The surface we are looking at is mostly loops, edged by a helix and short stretches of strand, and it is rich in charged and polar side chains. It belongs to aminoglycoside N(6')-acetyltransferase type 1 from Eubacteriales, and a 94-residue helical minibinder lies across it.

Target sequence: MDRNVVFASLKDIDDITIMALQLWPNNTYEGLKEELTEILNNEKERILLYKLEDEFIGFNHVAIRHDYVEGSNSSPVGFIEGIFVKENHRGKDIAKILVRSGEEWAKSRGCTQMGSDVEFHNVESYNFHKKIGYTEVNRIICFLKNIG

Starting binder: GLYPYKLQFMDFAESMYEGLMTAKTPEEVEEAMAVKRGEYEKLLRILQEALRRATTENDKAKLRYLISRLQATYPAYMRRFEALREELERRRAQ

Predicted complex (target, then binder):
């Protein structure tokens, strides 16, 4: 594992929550902090932090999933639940390092495949995954019709 | 919040996997399938009720996602249980 990457612990919870709000801004600080605290206490999930000079500048939230994962031929599957790098540190391969560290963790848990989701309209995340060697295996398209 | 529902789903999915890996006879497969069907139906009802009570779009989206994962996961594992049962029956006949 890269020497700048550390496993998150409860002491880091406020730093993680601030970054996670930027990734998921439709949450409250208190609600997201509670959820992240539960994630840190679950052995099937991990949050990896990239640390630069006493500052956390990105995270990768990974999990071990036993549910159905499109395209997989193994179980369990490692899965990227969320990835974030602070804007002023993008373009420096930090996200790639965080992804590789998460893949190493999932492999240590017996996984041979790593999955990730992208919302259909999230072009930046889609392009990132393709650049680091992930293959699109499915898309989710939501439809709505008013019939009244 | 909603993390207890996520945990229930994660635990259910893991228990499906464990059942598939530990059943050794067609009868054990049949019993596992029956138990997991009941657990699936109960969990689906719990999630649907939580969705009906949810008041924010963020919570509704999270619950809809969990329901969709549950509804994809259960049939996929049941097909694997069926295939295992057939293979075990074949081995018994040899």
């Amino acid at each position: 594992m890269d020497r700048n990457v550390v496993f998150a612990s409860l002491k880091d919870i406020d730093d993680i929550t601030i970054m996670a709000l930027q990734l998921w801004p439709n949450n409250t600080y208190e609600g997201l902090k509670e959820e992240l605290t539960e994630i840190l206490n679950n052995e099937k999930e991990r949050i990896l932090l990239y640390k630069l000079e006493d500052e956390f500048i990105g995270f990768n939230h990974v999990a071990i999933r036993h549910d159905y994962v499109e395209g997989s031929n193994s179980s369990p599957v490692g899965f990227i639940e969320g990835i974030f790098v602070k804007e002023n540190h993008r373009g420096k391969d930090i996200a790639k390092i965080l992804v590789r560290s998460g893949e190493e963790w999932a492999k240590s848990r017996g996984c041979t495949q790593m999955g990730s989701d992208v919302e259909f309209h999230n072009v930046e995340s889609y392009n990132f995954h393709k650049k680091i060697g992930y293959t699109e295996v499915n898309r989710i398209i939501c439809f709505l019709k008013n019939i009244g | 919040g909603l993390y207890p529902y996520k945990l229930q789903f994660m635990d259910f999915a893991e228990s499906m996997y464990e059942g598939l890996m530990t059943a050794k006879t067609p009868e054990e497969v049949e019993e596992a399938m029956a138990v997991k069907r009941g657990e699936y139906e109960k969990l689906l009802r719990i999630l649907q009720e939580a969705l009906r009570r949810a008041t924010t779009e963020n919570d509704k989206a999270k619950l809809r996602y969990l329901i969709s994962r549950l509804q994809a996961t259960y049939p996929a594992y049941m097909r694997r249980f069926e295939a295992l049962r057939e293979e075990l029956e074949r081995r018994r006949a040899q």

The structures are computer models, so every effect on binding is a prediction, with no measurement behind it.

The binder's first helix runs past the target's E38, N42, K44 and E45 to a loop containing H66, D67 and Y68. Its third helix meets that same loop and also reaches the target's N27 and E35. We make each substitution in the binder and compare each variant with the working design, the best one so far.

## Variant 1: D11S, Y17S, K62Y, R69T

In this model, D11S, Y17S, K62Y and R69T together appear to leave the binder far worse at binding. The original D11, K62 and R69 form salt bridges with the target's K44, E35 and D67, while Y17 rests against its H66 and S75. The variant cannot be placed reliably on the target. Losing those charge pairs is a plausible cause, but we cannot single out one substitution.

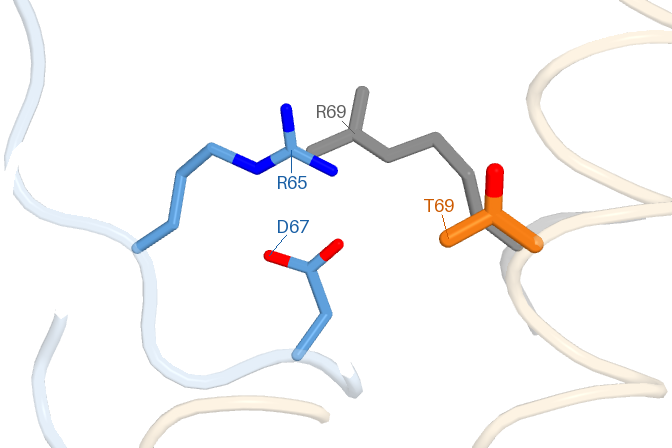
R69T, laid onto the earlier design's pose, with the old side chain in gray, the new one in orange and target residues R65 and D67 in blue. Only one of the repeated predictions is pictured each time, with dashes for its possible hydrogen bonds; only those that persist from model to model count as bonds in the text.

## Variant 2: M16L

The predicted binding outlook for M16L is neutral. One hydrophobic side chain replaces another in the first helix, and neither keeps steady contact with the target. We stay with the starting design.

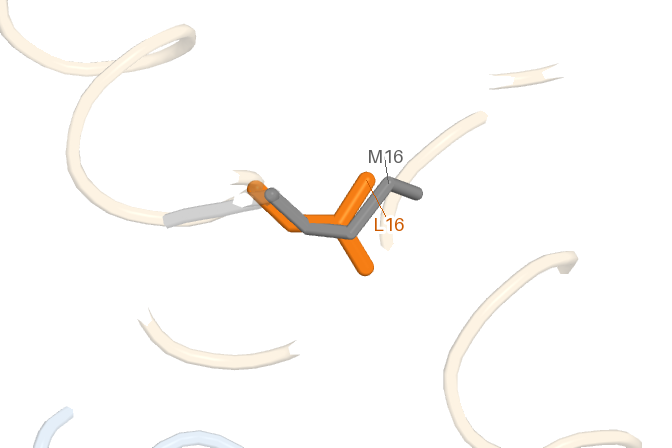
M16L, with no target residue close enough to be drawn.

## Variant 3: K6Y, L7M, M10L, E14K

K6Y, L7M, M10L and E14K are predicted to make the binder far less potent. Before the change, K6 pairs with the target's E45, L7 grazes N42, M10 lies against K44 and E45, and E14 pairs with K44. Afterward, there is no trustworthy bound arrangement. Removing both salt bridges and facing the target's K44 with another lysine could explain this, though the effects are entangled.

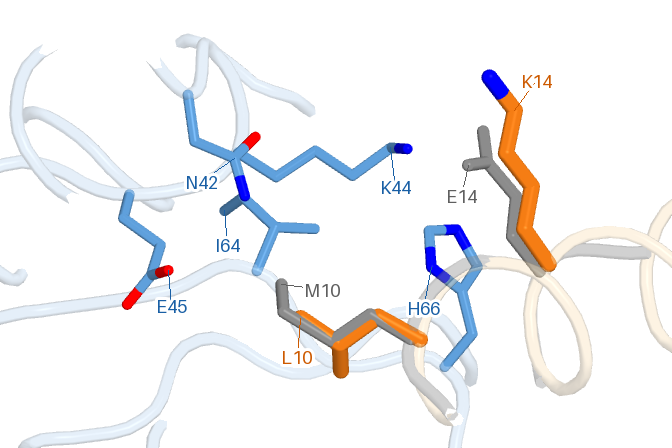
E14K and M10L, laid onto the earlier design's pose, near target residues K44, E45 and H66.

## Variant 4: E18K

In the model, E18K appears to improve binding, and it enters the working design. Neither side chain at this first-helix position holds a contact with the target. Elsewhere, the binder's N58 gains contact with the target's N26, while the binder's A76 leaves the target's Y68. The charge reversal may suit a target with many acidic residues, but the contacts offer no clear explanation.

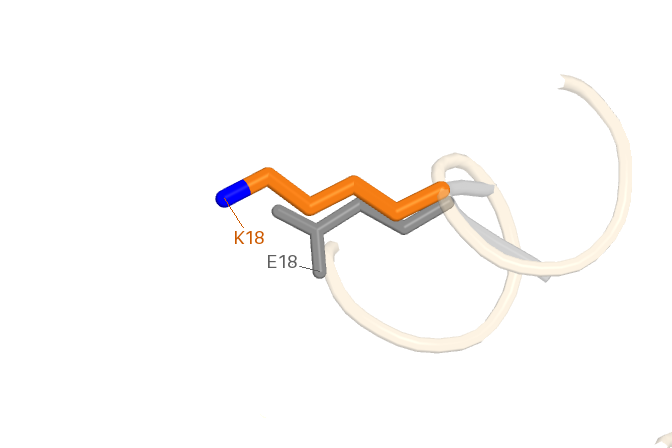
E18K, with no target residue within drawing range.

## Variant 5: N58E

For N58E, the predicted outlook is negative. In the third helix, the asparagine nestles against the target's N26 and hydrogen-bonds to its N27. Glutamate loses that bond and only brushes N26, so a longer, charged side chain seems a poor match for these neutral amides.

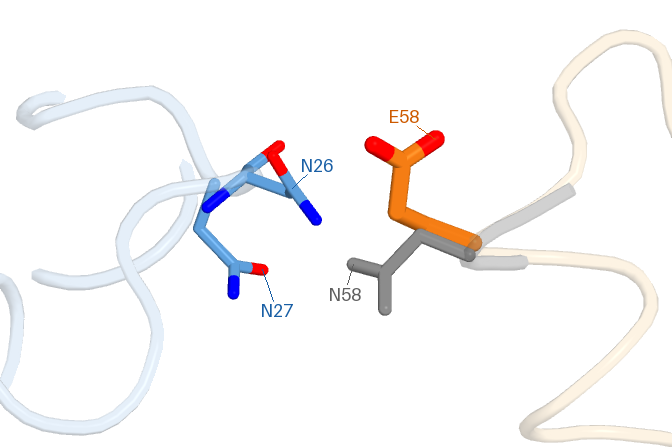
N58E beside target residues N26 and N27.

## Variant 6: N58K

N58K, too, is expected to lower potency relative to the working design. Lysine only skims the target's N26 and N27, and the binder's K62 also loses its hydrogen bond to N27. With both charges faring worse, I infer that this spot prefers a compact, neutral hydrogen-bonding group. We keep N58.

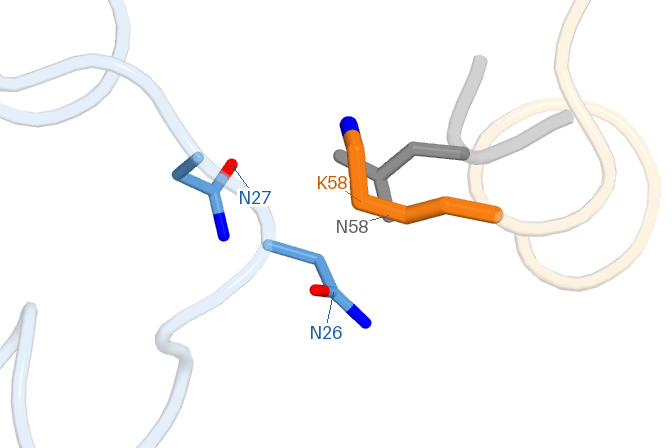
N58K beside target residues N26 and N27.

## Variant 7: R69L

In this model, R69L appears to leave the binder far worse at binding. This third-helix arginine lies against the target's R65, despite their like charges, and forms a salt bridge with its D67. With leucine, the model finds no dependable placement. The pairing with D67 probably outweighs any repulsion, which also fits the earlier variant containing R69T.

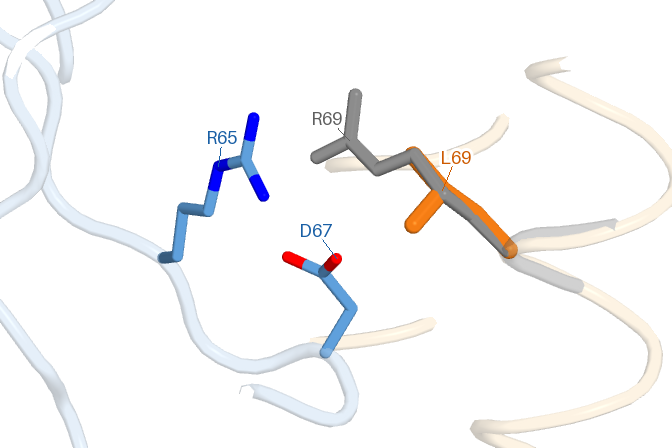
R69L, laid onto the earlier design's pose, near target residues R65 and D67.

## Variant 8: L7R, A13F, G38K, R79A

The predicted outlook for L7R, A13F, G38K and R79A together is strongly negative. The new R7 makes fuller contact with the target's N42, F13 touches its H66 and D67 as alanine does, and binder positions 38 and 79 remain out of contact. Some contacts appear elsewhere, including to the target's E35 and Y68, but the binder's N58 and K62 lose their hold on the target's N26–N27 loop. The binder may have shifted, though we cannot say which substitution is responsible.

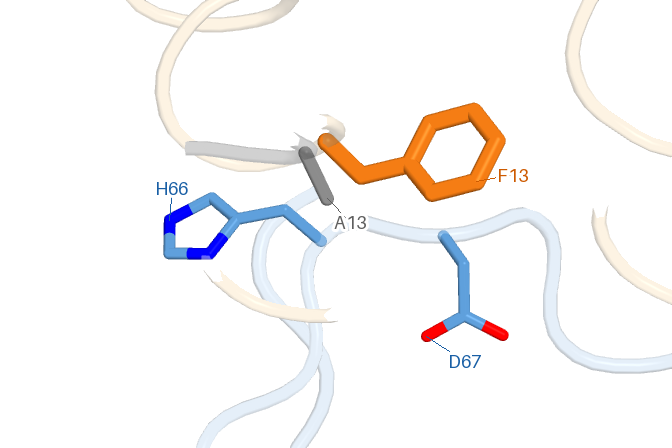
A13F beside target residues H66 and D67.

## Variant 9: Y17W

Y17W is predicted to make the binder more potent, and we carry it forward. Tyrosine, in the first helix, rests against the target's H66 and S75. Tryptophan keeps those contacts, extends to P76 and hydrogen-bonds to the backbone of S75. Its broader ring system, with an NH to donate, seems well suited to this loop surface.

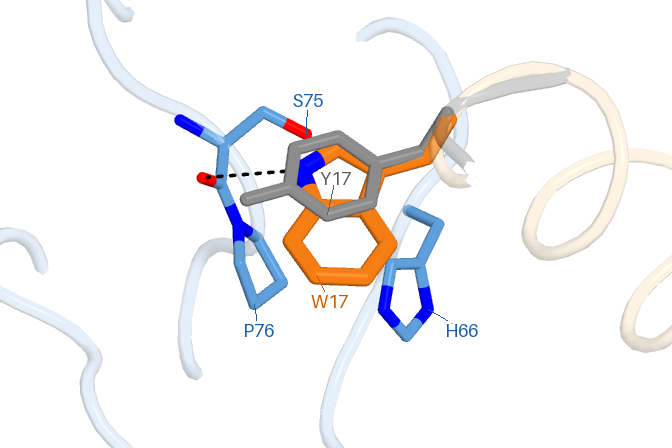
Y17W beside target residues H66, S75 and P76.

## Variant 10: E14D

In the model, E14D appears to weaken binding greatly. Aspartate preserves the salt bridge to the target's K44 and the contact with its H66, even adding a hydrogen bond there. However, the binder's D11 loses K44, and its W17 loses the target's S75. Perhaps the shorter side chain reaches its partners only by displacing its neighbors.

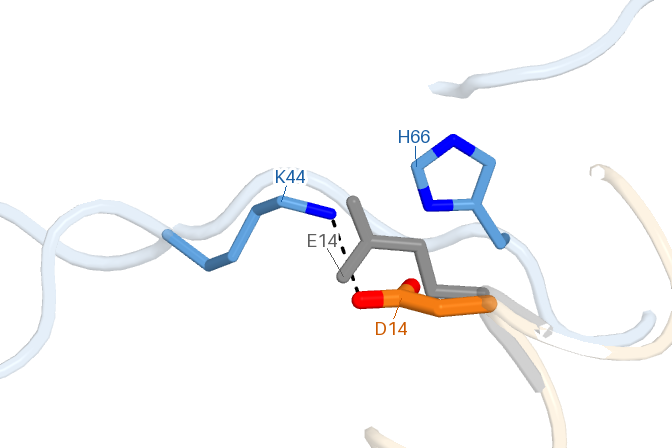
E14D beside target residues K44 and H66.

## Variant 11: M16L, T22S, R37K, E89A

The predicted outlook for M16L, T22S, R37K and E89A is positive, and all four join the working design. They are spread over the three helices, and none has steady contact with the target before or after, so the contacts do not explain the gain. M16L alone looked neutral earlier, but we cannot divide the credit here.

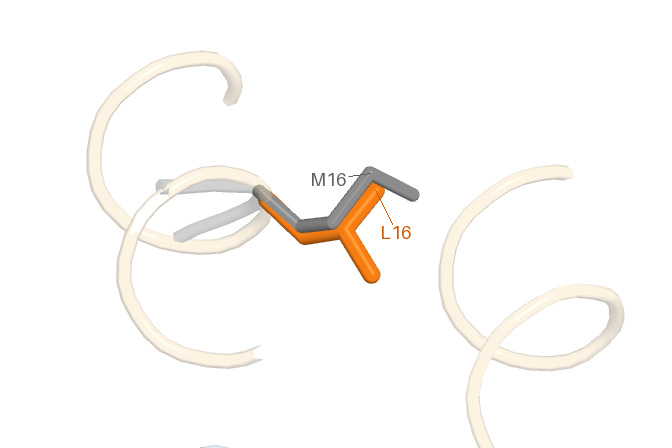
M16L, with no target residue near enough to show.

## Variant 12: A72M

A72M is expected to leave the binder about as potent as the working design. Alanine, in the third helix, already touches the target's Y68, and methionine does the same. The extra bulk seems tolerated but finds no new partner, so alanine stays.

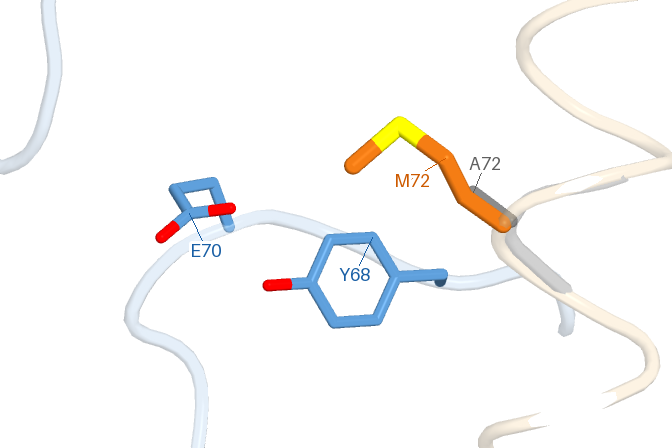
A72M near target residues Y68 and E70.

## Variant 13: Y3F

In this model, Y3F appears to leave the binder worse at binding. At the start of the first helix, tyrosine sits against the target's E38 and I39 and hydrogen-bonds to its N42 and E45. Phenylalanine retains only the E38 contact. The two differ by just a hydroxyl, which probably anchors the ring in this polar setting.

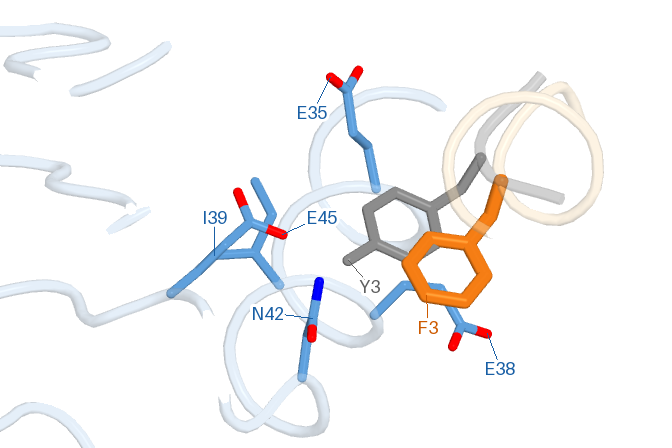
Y3F among target residues E35, E38, I39, N42 and E45.

## Variant 14: K62R

For K62R, the predicted outlook is neutral. The third-helix lysine forms a salt bridge with the target's E35 and a hydrogen bond with its N27, and arginine keeps only the bridge. That suggests the positive charge matters more here than the hydrogen bond. The working design retains lysine.

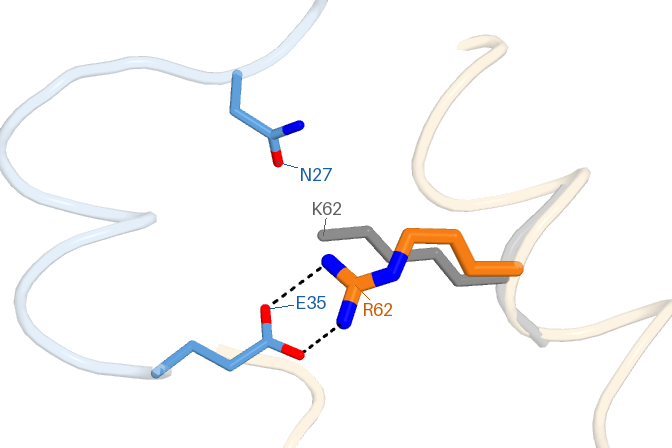
K62R near target residues N27 and E35.

## Variant 15: T73Q

T73Q is predicted to make the binder far less potent. Threonine, in the third helix, lies against the target's D67 and hydrogen-bonds to the backbone of its Y68. Glutamine still touches D67 but loses the bond, and the binder's A72 parts from Y68. A short hydroxyl-bearing side chain probably lets the helix sit close to this loop.

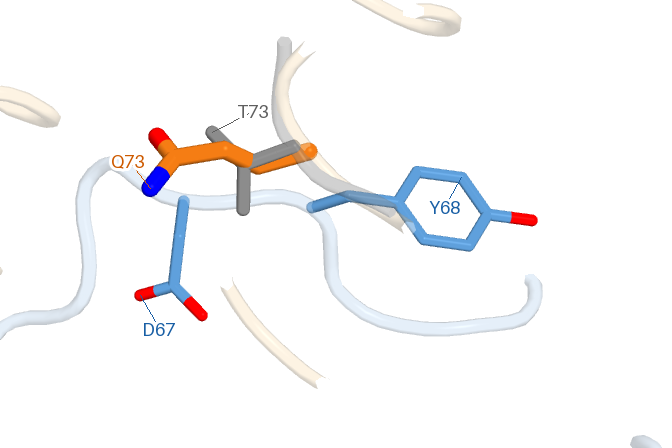
T73Q beside target residues D67 and Y68.

## Variant 16: A13F

In the model, A13F on its own appears to weaken binding greatly. Both side chains touch the target's H66 and D67, but with phenylalanine the contact with its Y68 passes from the binder's A72 to T73. I suspect the ring is too bulky where the first helix meets the loop, which would also fit the earlier combination containing A13F.

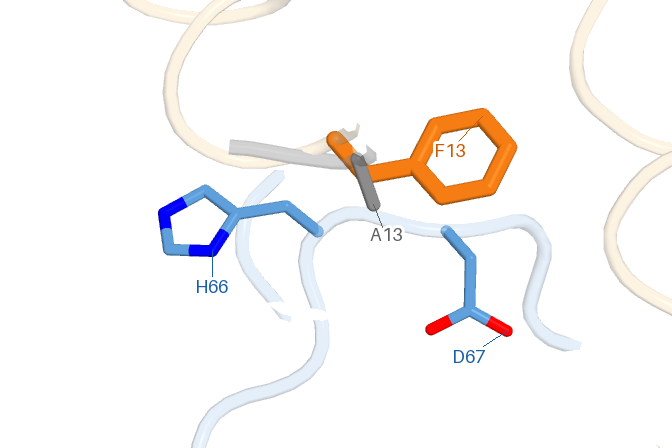
A13F next to target residues H66 and D67.

## Variant 17: E14Y

The predicted outlook for E14Y is negative. Tyrosine touches the target's K44 and H66 but cannot form glutamate's salt bridge, and the binder's D11 loses its own bridge to K44. Aspartate keeps the charge yet fares worse still, so this position seems to need glutamate's reach as well as its charge.

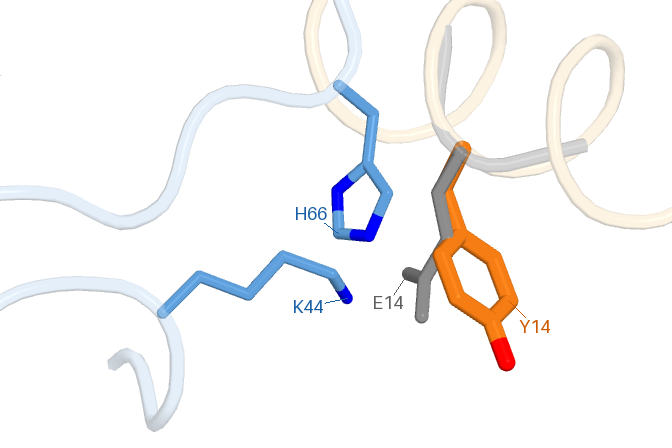
E14Y beside target residues K44 and H66.

## What the target wants

The best design overall comes from variant 11 and carries M16L, Y17W, E18K, T22S, R37K and E89A. Its interface is modeled with confidence, and it is predicted to bind far better than the starting design.

Final binder: GLYPYKLQFMDFAESLWKGLMSAKTPEEVEEAMAVKKGEYEKLLRILQEALRRATTENDKAKLRYLISRLQATYPAYMRRFEALREELARRRAQ

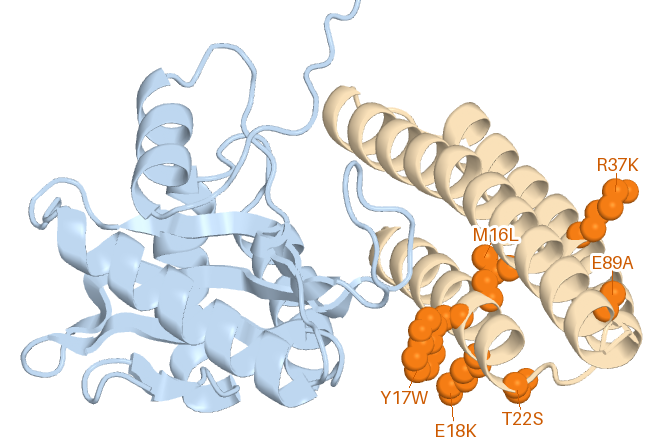
The final complex, with the target in pale blue, the binder in pale orange and side chains that differ from the start as orange spheres.

On the binder's first helix, the predictions favor tyrosine at 3 for the target's N42 and E45, a small residue at 13, glutamate at 14 for its K44, and tryptophan at 17 for its H66, S75 and P76. The binder's K6, M10 and D11 also engage the target's K44–E45 stretch, although they are never changed individually.

On the third helix, they favor asparagine at 58 for the target's N26 and N27, lysine or arginine at 62 for its E35, arginine at 69 for its D67, and threonine at 73 for the backbone of its Y68. Binder position 72 accepts alanine or methionine.

They argue against bulk at 13, a longer side chain at 73, charge at 58, a shorter or uncharged residue at 14, and removal of the hydroxyl at 3 or the charge at 69. Positions outside the interface can also raise predicted binding, for reasons the contacts leave open.